# Nanobody mutations against the Arabidopsis thaliana molybdopterin synthase sulfur carrier subunit

Target sequence: MDKEVTKIESDDTSSVEIKVLLFARARELTGVPDLTLKMPSGSTTQKCLDELVLKFPSLEEVRSCVVLALNEEYTTDSAIVQHRDELAIIPPISGG

Starting nanobody, numbered sequentially along the chain: ELQLVESGGGLVQAGGSLTVSCAASGRTFEISTMAWSRQAPGKERELVAGIDRDGDTYYADTVKGRFTISRDNAKNTLYLQMNSLKPEDTAMYYCAAILESYGGRLILHYYWGQGTQVTVSG

Predicted structure:
């Protein structure tokens, strides 16, 4: 949670850095196989996906059908990401 | 560090117009994308509009034709012009920015402001 701080303002001991892995159509729509995403601490996987769609509007095409995985285990859209997590965005392959 | 400060919110009657602004300061040279999101009480935050470095825009369906996003790169300022306002547009409006850097791979760093309240009375 990012808040106005009244003290030392390192960007934050409260932010997390994750690696995003983009597979199949998601890789095609963004043009990259992976990227690093810096988010406020407490961010959900859904929020991460929302911010990716902000950067890559073409991802809207697959947003409703992707499966998410954290650290190689399938997860839901409400999981909290932690520093150094790997979040995989996995749309269906071949239409399915 | 990037700081985003929204302004221009207020009370406006339905059918009216309002422009909100967002001033970016700090490390602004790497900003690739800016956007407005909004959150009404008890509702999830939703993306309203976005604009990339080249000026290409995105709008949520609920605001298309009524809202216009723009940026002035010389002033590091983002604008949202809102016309034909409806009570449903009442929300806290947040400015967001993406700083893009490259250290062997693409790094995206998201920043959000504190918001400016827009209230549309019917």
């Amino acid at each position: 949670m990012d808040k106005e701080v009244t003290k030392i303002e390192s960007d934050d001991t409260s932010s997390v850095e994750i690696k995003v892995l983009l597979f199949a159509r998601a890789r095609e729509l963004t043009g990259v196989p992976d990227l690093t995403l810096k988010m406020p601490s407490g961010s959900t996987t859904q929020k991460c996906l929302d911010e990716l769609v902000l950067k890559f509007p073409s991802l809207e095409e697959v947003r409703s059908c992707v499966v998410l995985a954290l650290n190689e285990e399938y997860t839901t859209d409400s999981a909290i990401v932690q520093h150094r997590d790997e979040l995989a965005i996995i749309p269906p392959i071949s239409g399915g | 560090e990037l700081q985003l400060v929204e302004s221009g919110g207020g009370l406006v009657q339905a059918g009216g117009s309002l422009t909100v602004s967002c001033a970016a300061s700090g490390r602004t040279f790497e900003i690739s994308t800016m956007a407005w999101s909004r959150q009404a009480p008890g509702k999830e935050r939703e993306l309203v509009a976005g604009i990339d470095r080249d000026g290409d825009t995105y709008y949520a369906d609920t605001v298309k034709g009524r809202f216009t996003i723009s940026r002035d790169n010389a002033k590091n300022t983002l604008y949202l012009q809102m016309n034909s306002l409806k009570p449903e547009d009442t929300a806290m409006y947040y400015c967001a920015a993406i700083l893009e850097s490259y250290g062997g791979r693409l790094i995206l760093h998201y920043y959000w402001g504190q918001g400016t309240q827009v209230t549309v009375s019917g």

Nothing here is measured: the structures are predicted, and each effect on binding is a computed judgement of the modelled interface.

1. Leu108Met with Tyr110Gln gives a poorer predicted binder than the starting design, which remains the baseline. Both original CDR3 residues hydrogen-bond to the backbone of a target strand, while Leu108 rests against target Leu35, Leu37 and Lys55, and Tyr110 against target Leu37, Met39, Glu51 and Leu54. The candidate cannot be placed reliably, perhaps because the new side chains cover this largely nonpolar patch less well.

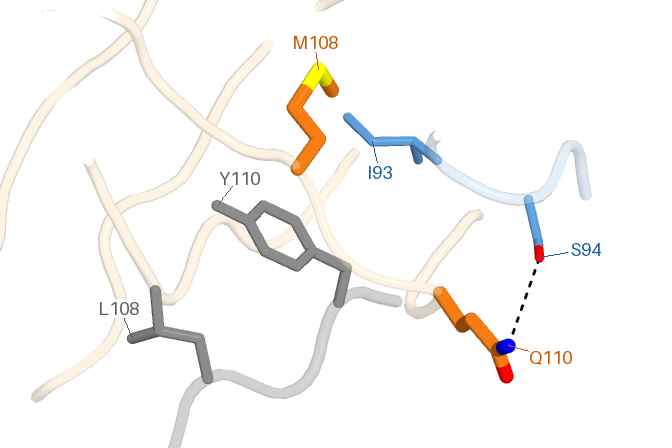
Tyr110Gln and Leu108Met near target Ile93 and Ser94, with the old binder overlaid on the new pose (old side chains gray, new ones orange, target residues blue). In every panel, a dashed line is a polar contact in that particular model; some don't hold up in repeat predictions, and the text doesn't count them.

2. With Ile98Asp, Arg105Gly and Tyr110Lys, predicted affinity decreases. In the baseline, Ile98 lies against target Leu54 and Lys55, and Arg105 forms a salt bridge with target Asp34. The mutations put charges at two packing positions and remove the arginine side chain, but the resulting pose is too uncertain to show which matters.

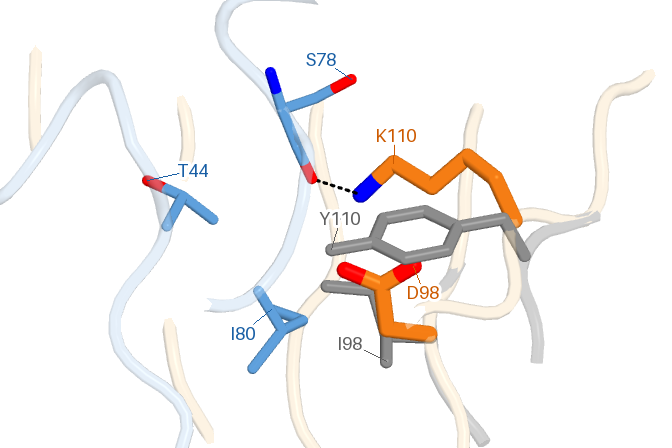
Tyr110Lys and Ile98Asp near target Thr44, Ser78 and Ile80, with the old binder overlaid on the new pose.

3. His109Gln alone makes a far better predicted binder and becomes the baseline. Both histidine and glutamine at this CDR3 position touch target Lys38. Elsewhere, framework Arg45 no longer sits near the like-charged target Lys47, which may ease repulsion, but the contacts do not explain so large a gain.

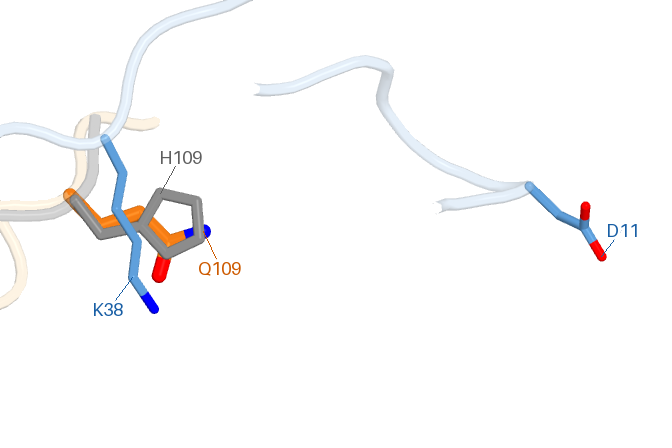
His109Gln with target Asp11 and Lys38.

4. The candidate carrying Ile98Asn and Ile107Gln is far inferior by the score. Binder Ile98 normally meets Leu54 and Lys55 on the target helix, and Ile107 meets Thr36 and Lys38 on the target strand. No dependable pose emerges; polar amides may be poor substitutes for the hydrocarbon at one or both sites.

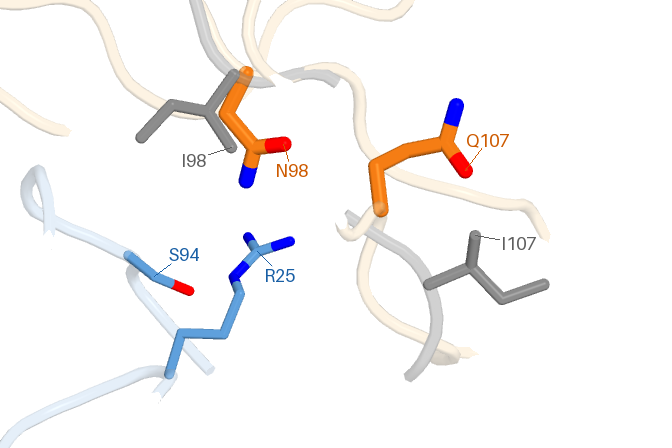
Ile98Asn and Ile107Gln near target Arg25 and Ser94, with the old binder superimposed on the new pose.

5. Thr33Trp, Ala35Trp and Tyr110Gln together decrease predicted affinity sharply. In the baseline's CDR1, Thr33 grazes target Leu54 and Lys55, and Ala35 sits against that same leucine. Two tryptophans could crowd the helix, and glutamine removes the ring that contacts target Leu37, Glu51 and Leu54. The model settles on no clear pose that could separate these possibilities.

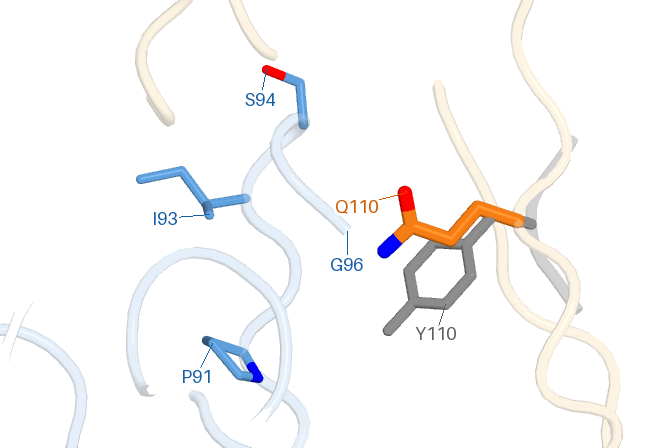
Tyr110Gln near target Pro91, Ile93, Ser94 and Gly96, with the old binder overlaid on the new pose.

6. Ser32Asp with Gln109Ser leaves predicted affinity about level, and neither is kept. Binder Asp32 turns a hydrogen bond with target Lys55 into a salt bridge, and Ser109 still touches target Lys38. Framework Glu44 also gains a hydrogen bond to target Gln46. The effects may be small, or they may cancel.

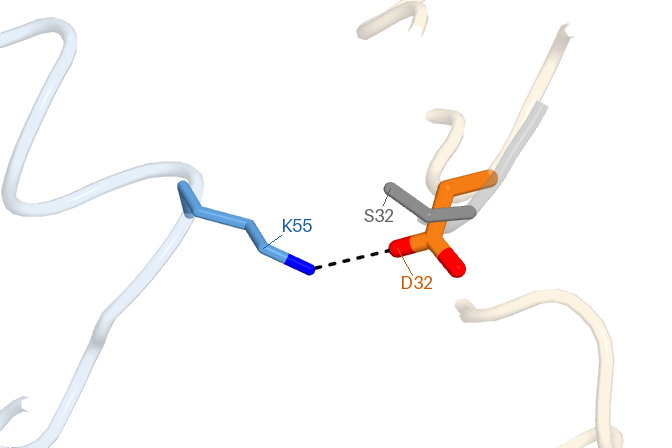
Ser32Asp with target Lys55.

7. Combining Phe29Ser, Thr33Ile and Gln109Tyr yields a much poorer predicted binder, whose placement is uncertain. In the baseline, Phe29 has no lasting target contact, Thr33 only brushes the helix, and Gln109 lies against target Lys38. Losing the phenylalanine might unsettle CDR1, or either larger side chain might fit badly.

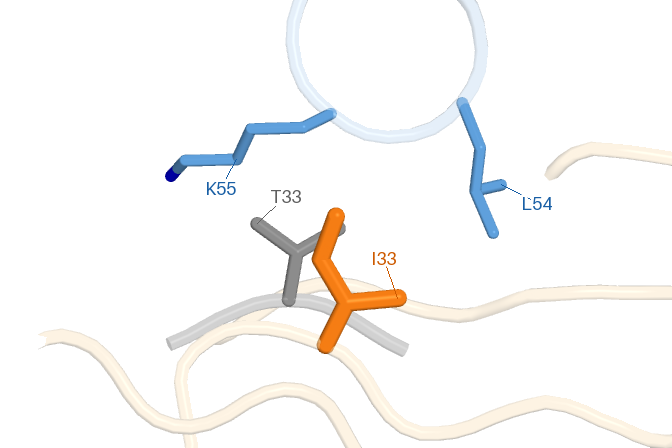
Thr33Ile with target Leu54 and Lys55.

8. The candidate with Ser32Asp, Leu108Ile and Tyr110Val is superior by the score, and all three mutations enter the baseline. Binder Asp32 again forms a salt bridge with target Lys55. Binder Ile108 keeps the backbone hydrogen bonds to target Thr36 and Lys38 and adds target Leu37 to its contacts with Leu35 and Lys55. The smaller Val110 still meets target Glu51 and Leu54, but gives up Leu37 and the tyrosine's hydrogen bond to the Glu51 backbone. The two branched side chains may suit strand pairing, though no mutation is tested alone.

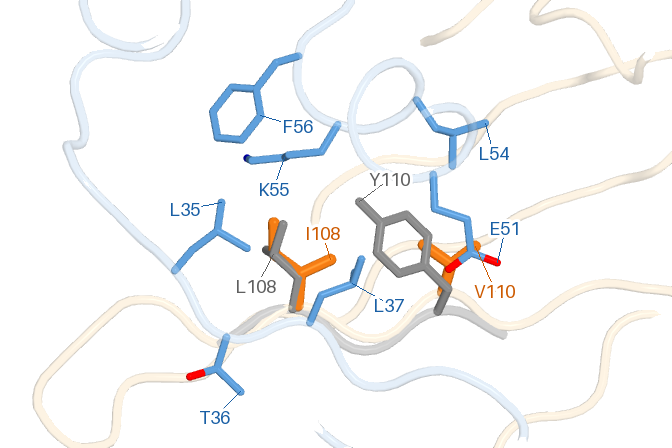
Leu108Ile and Tyr110Val among target Leu35, Thr36, Leu37, Glu51, Leu54, Lys55 and Phe56.

9. Val110Phe causes a large decrease in predicted affinity. The ring retains valine's contacts with target Glu51 and Leu54 and also reaches Leu37, while binder Arg105 gains a salt bridge to target Glu17. Extra contacts therefore need not improve a design. The compact valine may simply fit this baseline better, though the contacts reveal no clear cause.

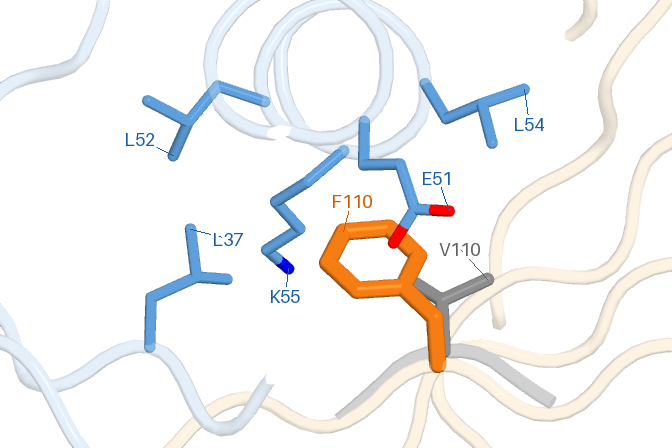
Val110Phe with target Leu37, Glu51, Leu52, Leu54 and Lys55.

10. With Ile98Val and Gly103Asp, predicted affinity increases, and this candidate becomes the baseline. Binder Val98 contacts target Leu54 and Lys55 as isoleucine does, with one carbon fewer. Position 103 in CDR3 has no persistent target contact before or after, and framework Glu44 loses its proximity to the like-charged target Asp50. A closer fit or an altered loop shape could be responsible.

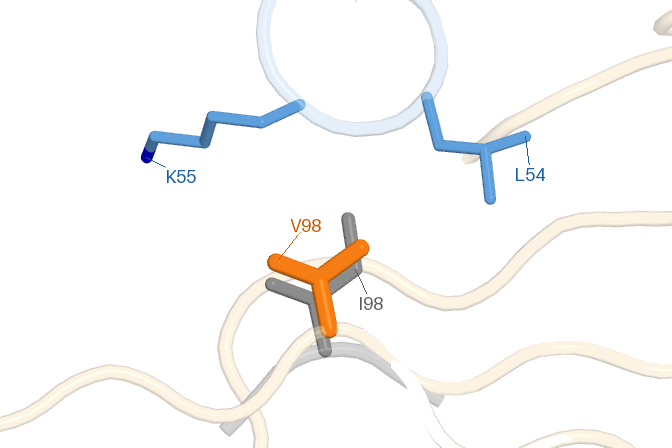
Ile98Val with target Leu54 and Lys55.

11. Glu30Asn, Thr33Val and Gln109Thr give a comparable predicted binder, so the baseline stands. Binder position 30 still has no stable partner, Val33 skims target Leu54 and Lys55 as threonine does, and Thr109 keeps the contact with target Lys38. Some packing elsewhere lapses, including binder Ile108 against target Leu35, without evident net cost.

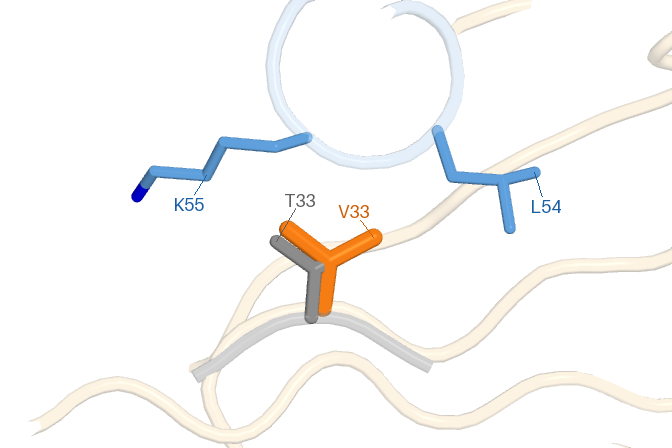
Thr33Val with target Leu54 and Lys55.

12. Asp32Trp, Glu100Asp and Arg105Gln make little difference by the score and are not adopted. Binder Trp32 loses the salt bridge to target Lys55, while Asp100 preserves the one made by glutamate. Binder Gln105 keeps a hydrogen bond to target Thr36, adds one to Asp34 and removes a positive charge near Lys19, but no longer touches Leu35. Gains and losses plausibly balance.

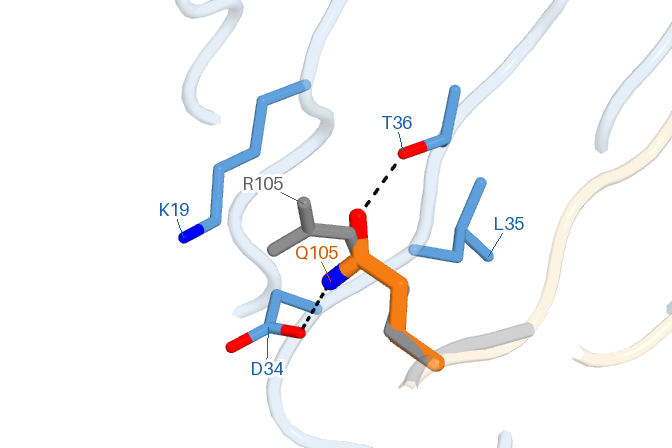
Arg105Gln with target Lys19, Asp34, Leu35 and Thr36.

13. Ile107Thr, Gln109Thr and Val110Ile produce a far poorer predicted binder. Binder Thr107 keeps target Thr36 but loses Lys38, whereas Thr109 and Ile110 retain their predecessors' partners. Binder Val98 also parts from target Leu54. Since Gln109Thr appears tolerated in candidate 11, reduced nonpolar surface at 107 or extra bulk at 110 is the likelier cause.

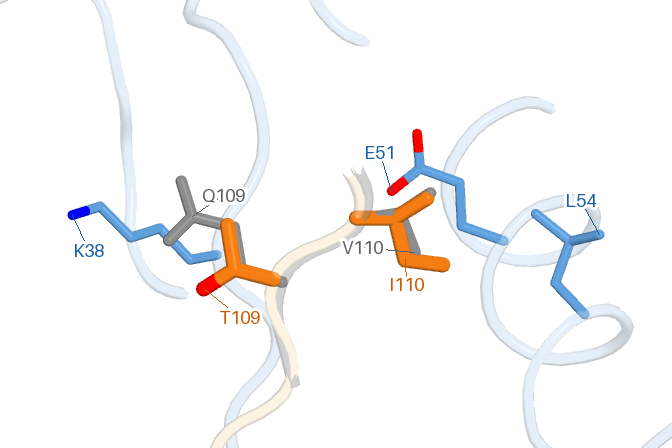
Val110Ile and Gln109Thr with target Lys38, Glu51 and Leu54.

14. After Tyr58Leu and Glu100Trp, predicted affinity decreases steeply. In CDR2, Leu58 touches target Pro57 just as tyrosine does. Binder Trp100 lies against target Lys55 and Phe56 but cannot make glutamate's salt bridge to the lysine, and binder Ile107 loses contact with target Lys38. The missing charge pair is a plausible explanation, although the two mutations are not separated.

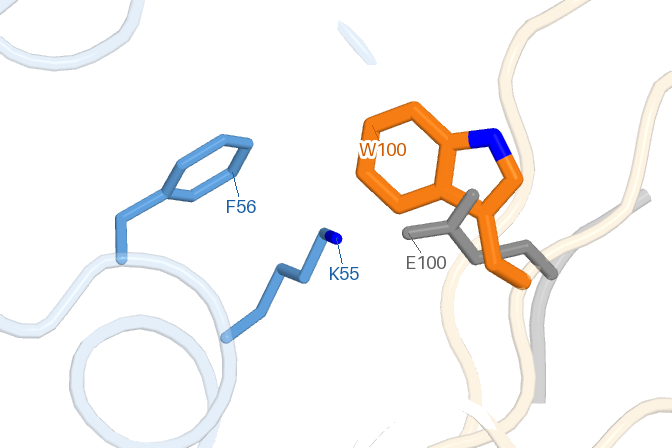
Glu100Trp with target Lys55 and Phe56.

15. The candidate with Asp56Ser, Ile108Leu and Gln109Thr roughly ties with the baseline by the score and is set aside. Binder position 56 makes no regular target contact in either form, and Thr109 still meets target Lys38. Binder Leu108 loses target Leu37 but preserves the backbone hydrogen bonds, suggesting that either aliphatic residue can serve here.

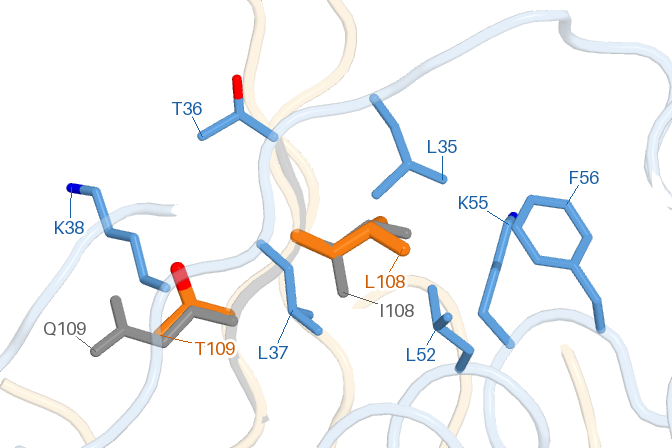
Ile108Leu and Gln109Thr with target Leu35, Thr36, Leu37, Lys38, Leu52, Lys55 and Phe56.

16. Tyr58Asn with Ile107Leu leaves predicted affinity essentially unchanged, and the baseline is retained. Binder Asn58 maintains the contact with target Pro57, while Leu107 keeps target Thr36 and loses Lys38. That loss also occurs in candidates 13 and 14, so it probably does not explain their declines by itself.

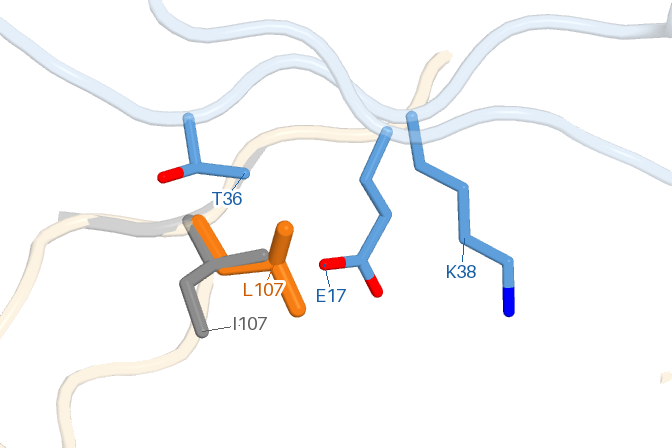
Ile107Leu with target Glu17, Thr36 and Lys38.

The best design overall is candidate 10, a far better predicted binder than the start, with a confidently modelled interface. It carries Ser32Asp, Ile98Val, Gly103Asp, Leu108Ile, His109Gln and Tyr110Val.

Final sequence: ELQLVESGGGLVQAGGSLTVSCAASGRTFEIDTMAWSRQAPGKERELVAGIDRDGDTYYADTVKGRFTISRDNAKNTLYLQMNSLKPEDTAMYYCAAVLESYDGRLIIQVYWGQGTQVTVSG

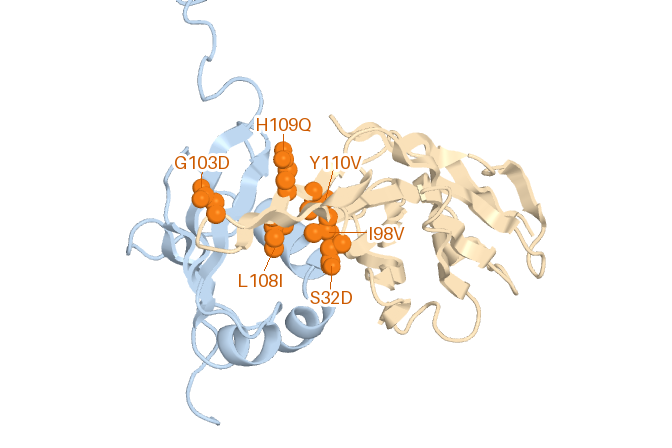
The final complex, with the target pale blue, the binder pale orange and side chains that differ from the start as orange spheres.

The predictions favor a binder whose CDR3 pairs with the target strand, using the backbone of positions 106 and 108 to hydrogen-bond with target Thr36 and Lys38. Around that pairing they favor aliphatic side chains: isoleucine or leucine at 107 and 108, and valine at 98 and 110 against target Leu54, which framework Leu47 and Trp112 also cover. Glutamine at 109, beside target Lys38, is the only improvement traced to a single mutation, although serine and threonine are tolerated there in combinations. Acidic residues at binder positions 32 and 100 complement target Lys55, and the one at 100 appears harder to spare.

The predictions disfavor replacing binder Val110 with phenylalanine, and possibly even with isoleucine. On the weaker evidence of combined mutations, they also argue against polar or charged side chains at 98, glutamine or lysine at 110, tryptophan at 100, and bulky residues at 33, 35 or 109.